Student: The target is an EAL domain-containing protein from Escherichia, possibly just one domain of it. Its modelled binding site combines hydrophobic side chains with acidic loops. The binder is a nanobody.

Target sequence: MEVIYIVEPIISTSTNKLIAVEVLSRFYSNEGAILSTQKVLGIFTSKMKINLLKSQLNTIIKYKYFFECHNILCSINVDYDTCLYIYGNKQIQELLINNKFIAIEISENYPDLSDEDYIISFLLTLTDNVWLDDFGNGNATMVMTPTY

Starting binder: QVQLQESGGGLVQAGGSLRLSCAASGSKFRTYTVGWYRQAPGKEREFVAGINSFGETNYADSVKGRFTISRDNAKNTVYLQMNSLKPEDTAVYYCAVTRIILRSGGLRSEERYKYWGQGTQVTVSS

Modelled complex:
């Protein structure tokens, strides 16, 4: 199974400007068939999710100049297990502190999603860019892939 | 801690306009997501409009095209411009905030707003 990363644009509805891109994973079988992202992530262990996070961050950092020069944020999707890992990992914490263009988008199935949550409150000390895109069907992002 | 003060409410004739303000005393206001809610007598509190820190907005269907939410980060204030007011808009209007950046439909999620103002009365006469 192979993974590639694509980006989807996030446009401000009030300014019509590109404000961010969302990093998404695409999974392929050994035979080259695209796999359901939801089904693949659904069977991931906590360790596999953490390895995915590290791989995404290492990839995103290569494009630091682009994001900072264009004043565009780059969001990564995290769930509860990944948030808990960040809470316990100072290297990742320092990476987020030093790279403010990286936004953290919290999964909507996070069990106690509020800014009173201990883990969420901690993430807010690292960055102001902690996001929630609720299942309320208000997402207006355009689908644009930077790859083939 | 965040303290919120709504202002701009009052009595207005149908078809008229009001501008509500929500002023905050917090130092990080520019990073807040701000929502307006309203509650009429005998009804449940309902979402009116919301705006996040980068200017993304969401509106209840009943107010789309009549109400406009905006923010002035230099003044730590969010505004709700209410035009073409109807008697059905009569309610106490509440300002609410959270530090989580709520996007799209998340702007409607009442349970995510932590700090709430005391409310300002809007009365629209026929």
């Amino acid at each position: 199974m192979e993974v590639i990363y694509i980006v989807e644009p996030i446009i401000s509805t009030s300014t019509n400007k590109l404000i961010a891109v969302e990093v998404l994973s695409r999974f392929y079988s050994n035979e080259g068939a695209i796999l359901s992202t939801q089904k693949v992530l659904g069977i991931f262990t906590s360790k596999m999710k953490i390895n995915l996070l590290k791989s995404q961050l290492n990839t995103i950092i290569k494009y630091k100049y682009f994001f900072e020069c264009h004043n565009i944020l780059c969001s990564i999707n995290v769930d509860y297990d990944t948030c808990l890992y960040i809470y316990g990992n100072k290297q990742i914490q320092e990476l987020l502190i030093n790279n403010k263009f990286i936004a953290i988008e919290i999964s909507e199935n996070y069990p106690d999603l509020s800014d009173e949550d201990y883990i969420i409150s901690f993430l807010l000390t690292l960055t102001d860019n902690v996001w929630l895109d609720d299942f309320g069907n208000g997402n207006a992002t355009m689908v644009m892939t930077p790859t083939y | 801690q965040v303290q919120l003060q709504e202002s701009g409410g009052g009595l207005v004739q149908a078809g008229g306009s009001l501008r509500l303000s929500c002023a905050a005393s917090g130092s990080k206001f520019r990073t807040y997501t701000v929502g307006w809610y309203r509650q009429a007598p005998g009804k449940e509190r309902e979402f009116v409009a919301g705006i996040n820190s980068f200017g993304e907005t969401n509106y209840a269907d009943s107010v789309k095209g009549r109400f406009t939410i905006s923010r002035d980060n230099a003044k730590n204030t969010v505004y709700l411009q209410m035009n073409s007011l109807k008697p059905e808009d009569t309610a106490v209007y509440y300002c609410a905030v959270t530090r989580i950046i709520l996007r799209s439909g998340g702007l409607r999620s009442e349970e995510r707003y932590k700090y709430w103002g005391q409310g300002t009365q809007v009365t629209v006469s026929s």

How do they meet?

Tutor: All structures and binding effects here come from computational prediction, not laboratory measurement. Numbering is sequential along each chain, with no antibody scheme. The binder's CDR3 pairs its backbone with target Val130 and Leu132 and reaches the loop around Asp115. CDR1 meets target Asp128, and CDR2 meets Ile19 and Trp131. Each trial is compared with the reference, the best design so far.

Student: In CDR3, Ile101 makes those backbone hydrogen bonds and touches target Trp131, while Gly106 grazes target Asp134. Is binding better after I101V/G106L, or not?

Tutor: Better, the prediction says, and this becomes the reference. Val101 keeps the same contacts, Leu106 lies against target Leu132, Asp133 and Asp134, and binder Arg103 gains packing against Leu132. The added leucine surface plausibly helps, though neither mutation is tried alone.

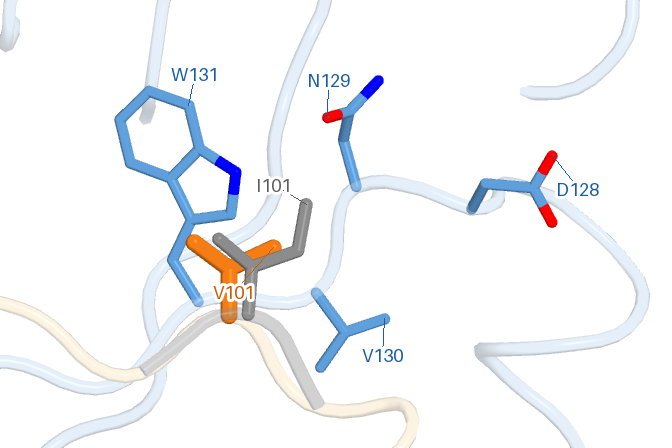
I101V, with the old side chain gray, the new one orange, and target Asp128 through Trp131 blue. Throughout, dashed lines are the polar contacts of just the one model drawn; only those that persist from model to model count as bonds in the text.

Student: Binder Arg99 hydrogen-bonds through its backbone to target Asp115 and touches Leu124, and Val101 pairs with the target backbone. Suppose R99I/V101P were introduced. What would happen to binding?

Tutor: It would be expected to weaken greatly, so the reference stays. No reliable complex emerges. Proline lacks the amide hydrogen used in backbone pairing, a likely cause, although losing arginine may also matter.

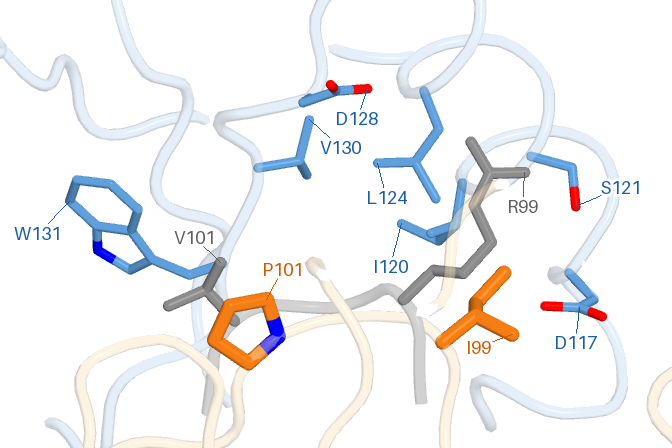
R99I/V101P with target Ile120, Ser121, Leu124, Val130 and Trp131.

Student: Thr31 in CDR1 rests against target Asp128. Does T31S gain or lose affinity?

Tutor: Neither; predicted affinity is about the same, and Thr31 stays. Serine still touches Asp128, and binder Arg99 adds a hydrogen bond to the backbone of target Leu124. Threonine's methyl group seems dispensable.

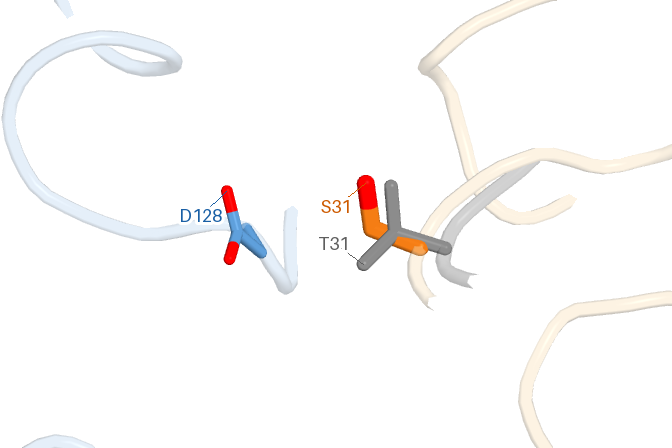
T31S with target Asp128.

Student: Binder Ser104 brushes target Asp133, and Leu106 covers target Leu132 through Asp134. What's the verdict on S104T/L106F?

Tutor: Unfavorable: much weaker predicted binding, so both are dropped. The binder cannot be placed with confidence. A branched threonine or a bulky ring might crowd this part of CDR3, but their effects cannot be separated.

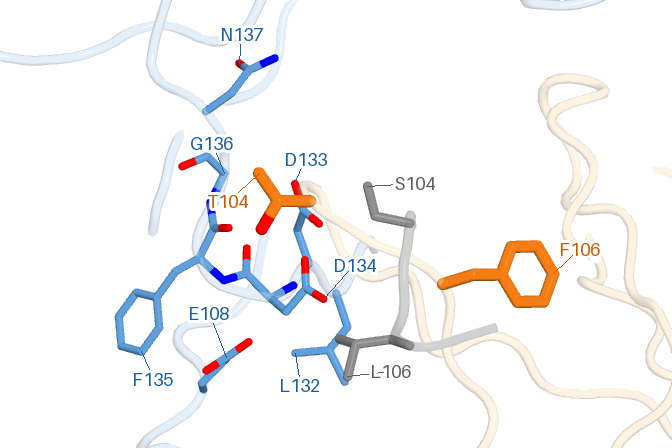
S104T/L106F overlaid on the reference pose, with target Leu132 through Asn137.

Student: Phe54 in CDR2 sits against target Ile19 and Trp131. Can you tell me whether binding gets worse or better with F54R?

Tutor: Far worse, by the prediction, and the reference stands. There is no dependable bound structure. This hydrophobic patch probably offers little to compensate a charged group for leaving water.

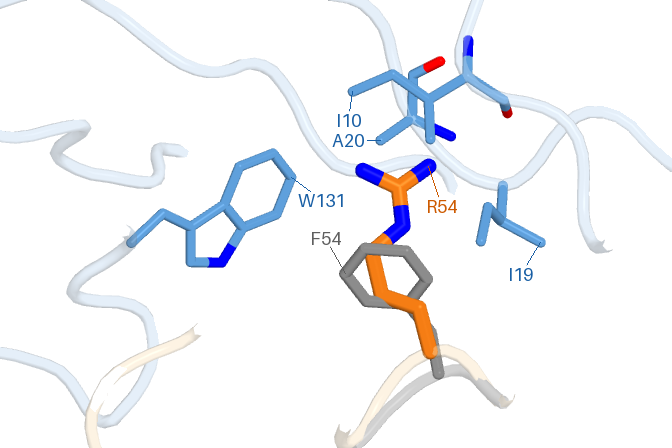
F54R overlaid on the reference pose, with target Ile10, Ile19, Ala20 and Trp131.

Student: In CDR3, Ile100 touches target Ser114, Asp115 and Ile120, and the binder's Lys114 touches target Glu116. Is binding better after I100L/K114N, or not?

Tutor: Much better in the model, making this the reference. Leu100 contacts target Asp115, Leu124, Val130 and Leu132. Asn114 hydrogen-bonds to target Ser114 and the backbone of Asp115. Binder Arg99 gains a salt bridge with Asp115 and a hydrogen bond to its backbone. Binder Phe54 also reaches target Leu73, while Arg112 leaves target Leu132. Leucine's shape may suit the hydrophobic surface while asparagine secures the polar loop, but the credit belongs to the pair.

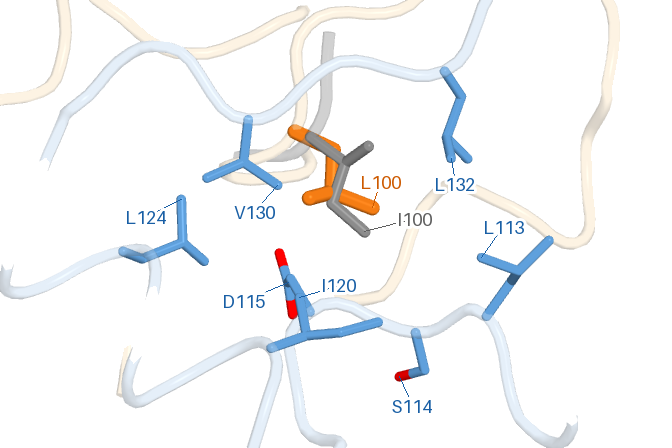
I100L with target Ser114, Asp115, Ile120, Leu124, Val130 and Leu132.

Student: Binder Phe54 now touches target Ile19, Leu73 and Trp131. Suppose F54L were introduced. What would happen?

Tutor: Binding would be expected to improve, and Leu54 joins the reference. It keeps only the Trp131 contact, and binder Arg103 now touches that ring too. A smaller hydrophobic group may let its neighbors settle better, though the contacts alone don't explain the gain.

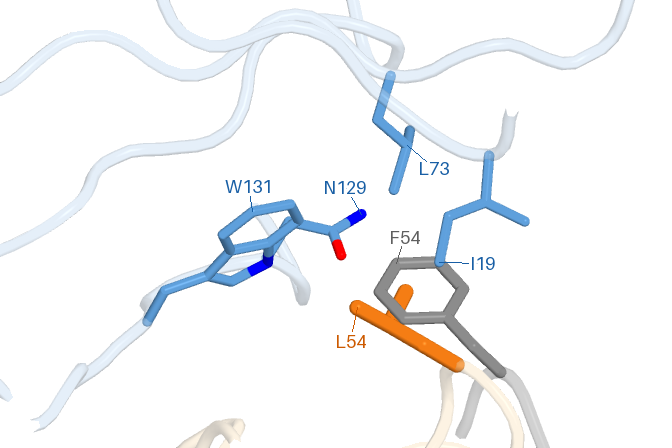
F54L with target Ile19, Leu73, Asn129 and Trp131.

Student: Glu56 in CDR2 has no lasting contact. Arg112 in CDR3 leans on target Leu113 and hydrogen-bonds to its backbone. Explain whether E56I/R112F gains or loses affinity.

Tutor: It loses a great deal of predicted affinity and is set aside. Ile56 reaches target Ile19, and Phe112 touches target Leu113 and Leu132, but the binder shifts. Its Arg99 loses the salt bridge and a hydrogen bond to target Asp115, and its Arg103 loses packing against Leu132. The new hydrophobic contacts apparently cannot repay those losses.

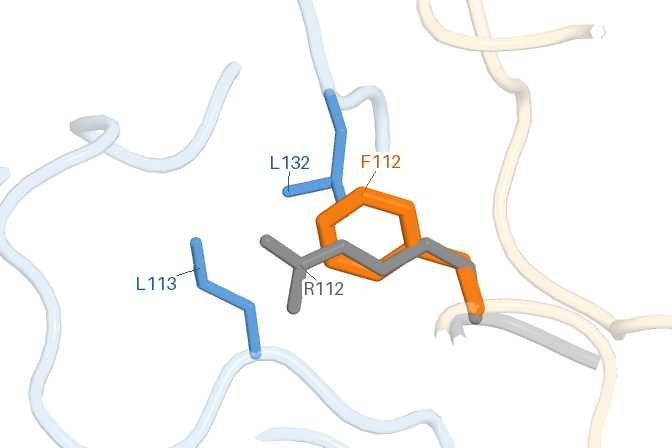
R112F with target Leu113 and Leu132.

Student: Binder Ser104 still only skims target Asp133. What's the verdict on S104G?

Tutor: Indifferent: no real predicted change, so serine stays. Glycine grazes target Gly138, and binder Arg103 loses packing against target Leu132. The serine side chain seems to contribute little.

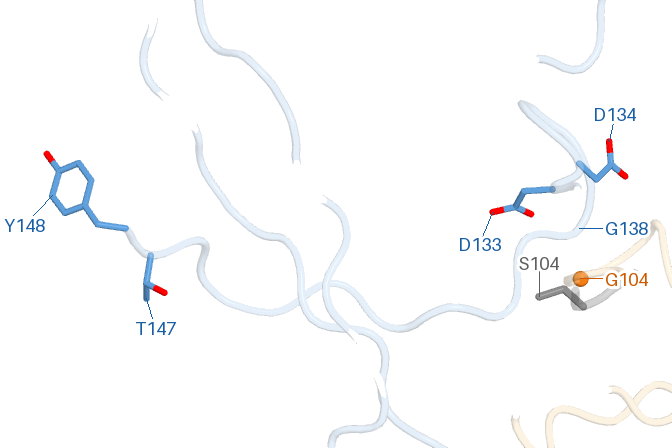
S104G with target Asp133, Asp134 and Gly138.

Student: Lys28 in CDR1 forms a salt bridge with target Asp128, and binder Arg112 holds target Leu113. Does binding get worse or better with K28E/R112L?

Tutor: Far worse, as modelled, and neither is kept. The binder docks differently, with Glu28 near target Glu2 and Leu112 against target Tyr63 and Phe66. Reversing the charge facing Asp128 could disfavor the original arrangement, as could losing arginine's hydrogen bond.

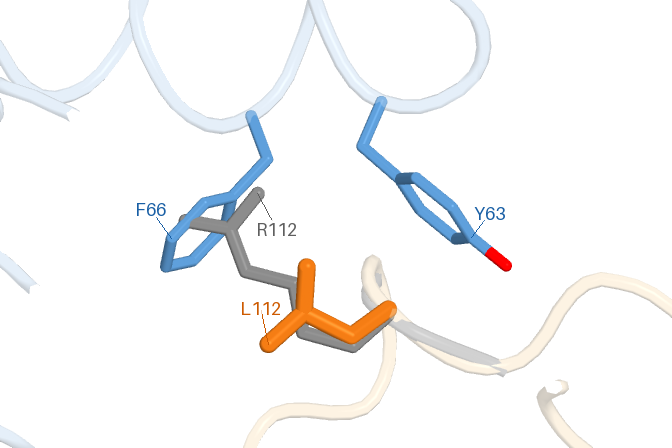
R112L with target Tyr63 and Phe66, the old binder overlaid on the new pose.

Student: Binder Arg103 touches target Ile10 and Trp131, pairs backbones with Leu132 and forms a salt bridge with Asp133. Binder Arg112 remains on target Leu113. Is binding better after R103G/R112Y, or not?

Tutor: Not better. It's predicted to be far worse, so the reference holds. No convincing complex forms. Glycine removes both the charge and the packing surface and loosens the backbone, which could explain it, though this trial alone cannot assign blame.

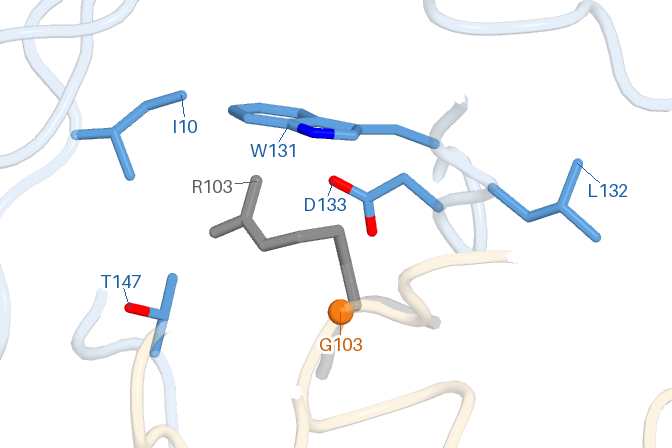
R103G overlaid on the reference pose, with target Ile10, Trp131, Leu132 and Asp133.

Student: Binder Leu54 and Arg112 touch target Trp131 and Leu113, respectively. Suppose L54K/R112Q were introduced. What would happen?

Tutor: Predicted binding would weaken sharply, and the pair is discarded. The binder's placement becomes uncertain. As with F54R, a positive charge at the hydrophobic patch is suspect, although glutamine may contribute.

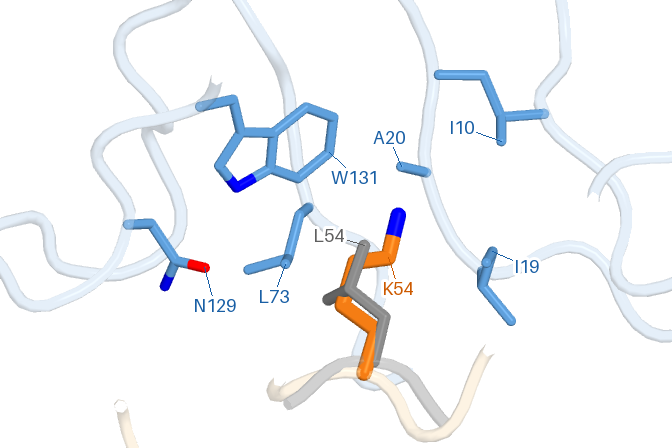
L54K overlaid on the reference pose, with target Ile19, Leu73 and Trp131.

Student: Binder Asn114 hydrogen-bonds to target Ser114 and touches Asp115, while Arg112 holds target Leu113. Does R112K/N114D gain or lose affinity?

Tutor: It loses affinity in the model and isn't carried forward. Lys112 merely brushes target Leu132, and Asp114 has no stable partner. Binder Arg99 loses packing against target Asp115, and binder Tyr115 loses its hydrogen bond to target Glu116. That acidic loop may repel the new aspartate.

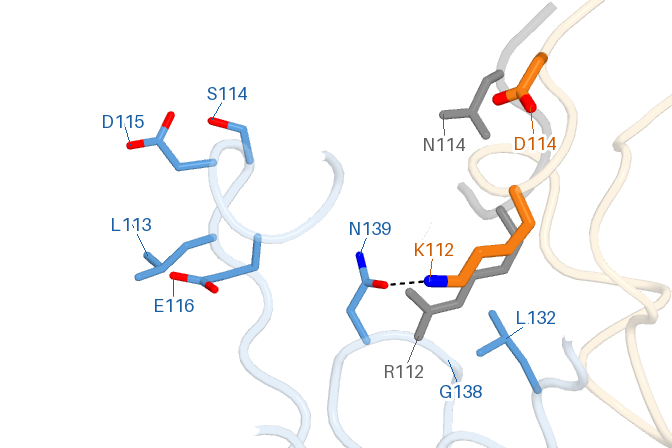
R112K/N114D with target Leu113 through Glu116 and Leu132.

Student: What's the verdict on R112Y alone, replacing the arginine on target Leu113?

Tutor: Indifferent: computed binding hardly changes, and Arg112 stays. Tyrosine touches target Leu113 and Leu132, perhaps trading a hydrogen bond for packing. Binder Asn114 gains a hydrogen bond to target Asp115, while Leu100 leaves target Ser114. This tolerance points to R103G as the main problem in R103G/R112Y.

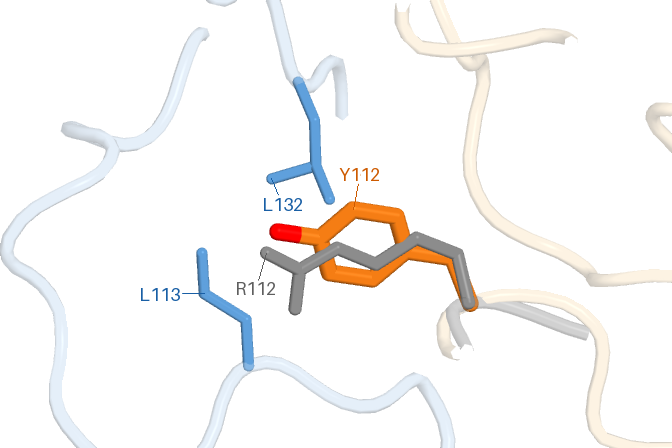
R112Y with target Leu113 and Leu132.

Student: Binder Lys28 pairs with target Asp128. Binder Arg99 grips target Asp115, touches Leu124 and hydrogen-bonds to Ser121. Can you tell me whether binding gets worse or better with K28H/R99V?

Tutor: Much worse, the model suggests, leaving the reference unchanged. No trustworthy pose appears. Giving up both salt bridges is a plausible cause, with each mutation's share unknown.

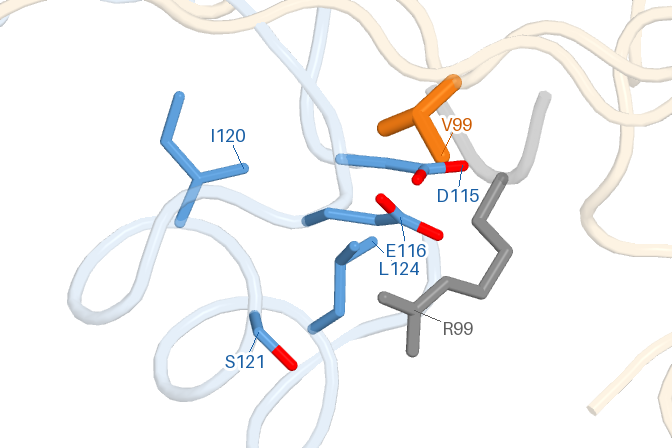
R99V overlaid on the reference pose, with target Asp115, Ser121 and Leu124.

Student: Binder Val101 pairs with the target backbone beside Trp131, and Leu106 spans target Leu132 through Asp134. Is binding better after V101W/L106N, or not?

Tutor: No, predicted binding is far worse, and both are dropped. Trp101 keeps valine's contacts, but Asn106 touches only Leu132. Binder Leu54 loses target Trp131, and Leu100 loses target Ser114 and Leu132. Tryptophan's bulk may displace its neighbors, while polar asparagine may cover the surface poorly.

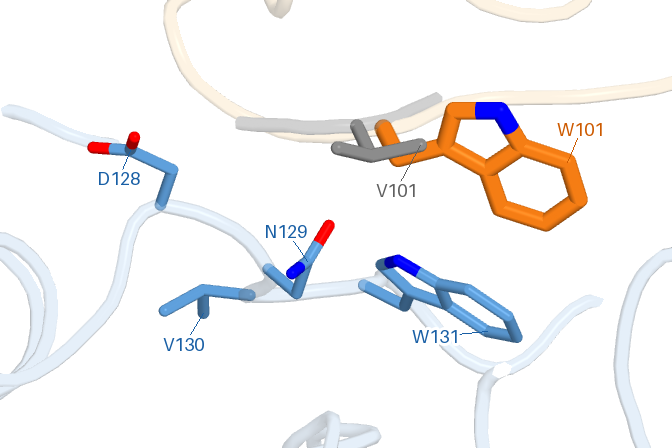
V101W with target Asp128 through Trp131.

Student: Asn58 in CDR2 makes no consistent target contact. Suppose N58I were introduced. What would happen?

Tutor: Little change is predicted, so asparagine stays. Isoleucine finds no steady partner either, probably because this position lies outside the interface. Binder Ser104 gains a hydrogen bond to target Asp133 without evident benefit.

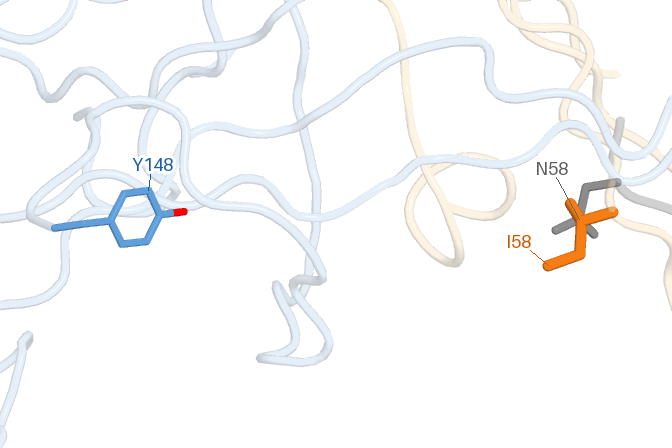
N58I with target Tyr148.

Student: Which design is best overall?

Tutor: The one carrying F54L/I100L/I101V/G106L/K114N. It is predicted to bind far better than the start, with a confidently modelled interface.

Its sequence: QVQLQESGGGLVQAGGSLRLSCAASGSKFRTYTVGWYRQAPGKEREFVAGINSLGETNYADSVKGRFTISRDNAKNTVYLQMNSLKPEDTAVYYCAVTRLVLRSGLLRSEERYNYWGQGTQVTVSS

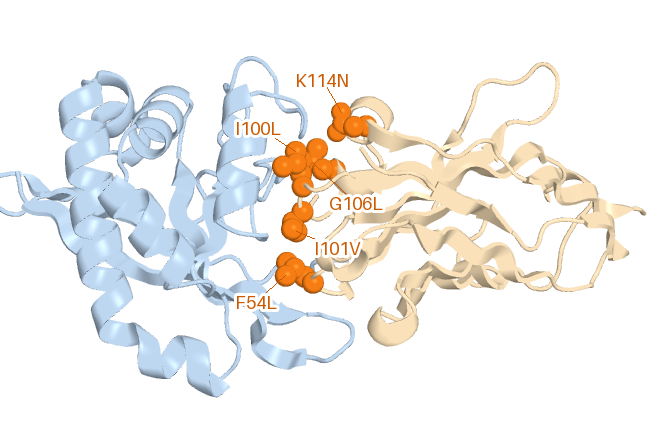
The final complex, with the target pale blue, the binder pale orange, and side chains that differ from the start as orange spheres.

Student: What does this target want from a binder?

Tutor: The predictions favor a CDR3 whose positions 101 and 103 pair with the backbone of target Val130 and Leu132. Around that pairing they favor moderately sized hydrophobic side chains: binder Leu100, Val101 and Leu106, plus Leu54 against target Trp131.

They also favor positive partners for the target's aspartates: binder Lys28 for Asp128, Arg99 for Asp115 and Arg103 for Asp133, with neutral, polar Asn114 beside the acidic loop. Much of that evidence comes from paired mutations. Binder positions 31, 58, 104 and 112 each tolerate the single replacement tried.

The predictions argue against positive charge at binder position 54 and, less directly, against proline or great bulk at 101, aromatic or polar replacements at 106, acids at 28 or 114, and removing Arg99 or Arg103. Extra hydrophobic contact appears useful only when the backbone pairing and salt bridges survive.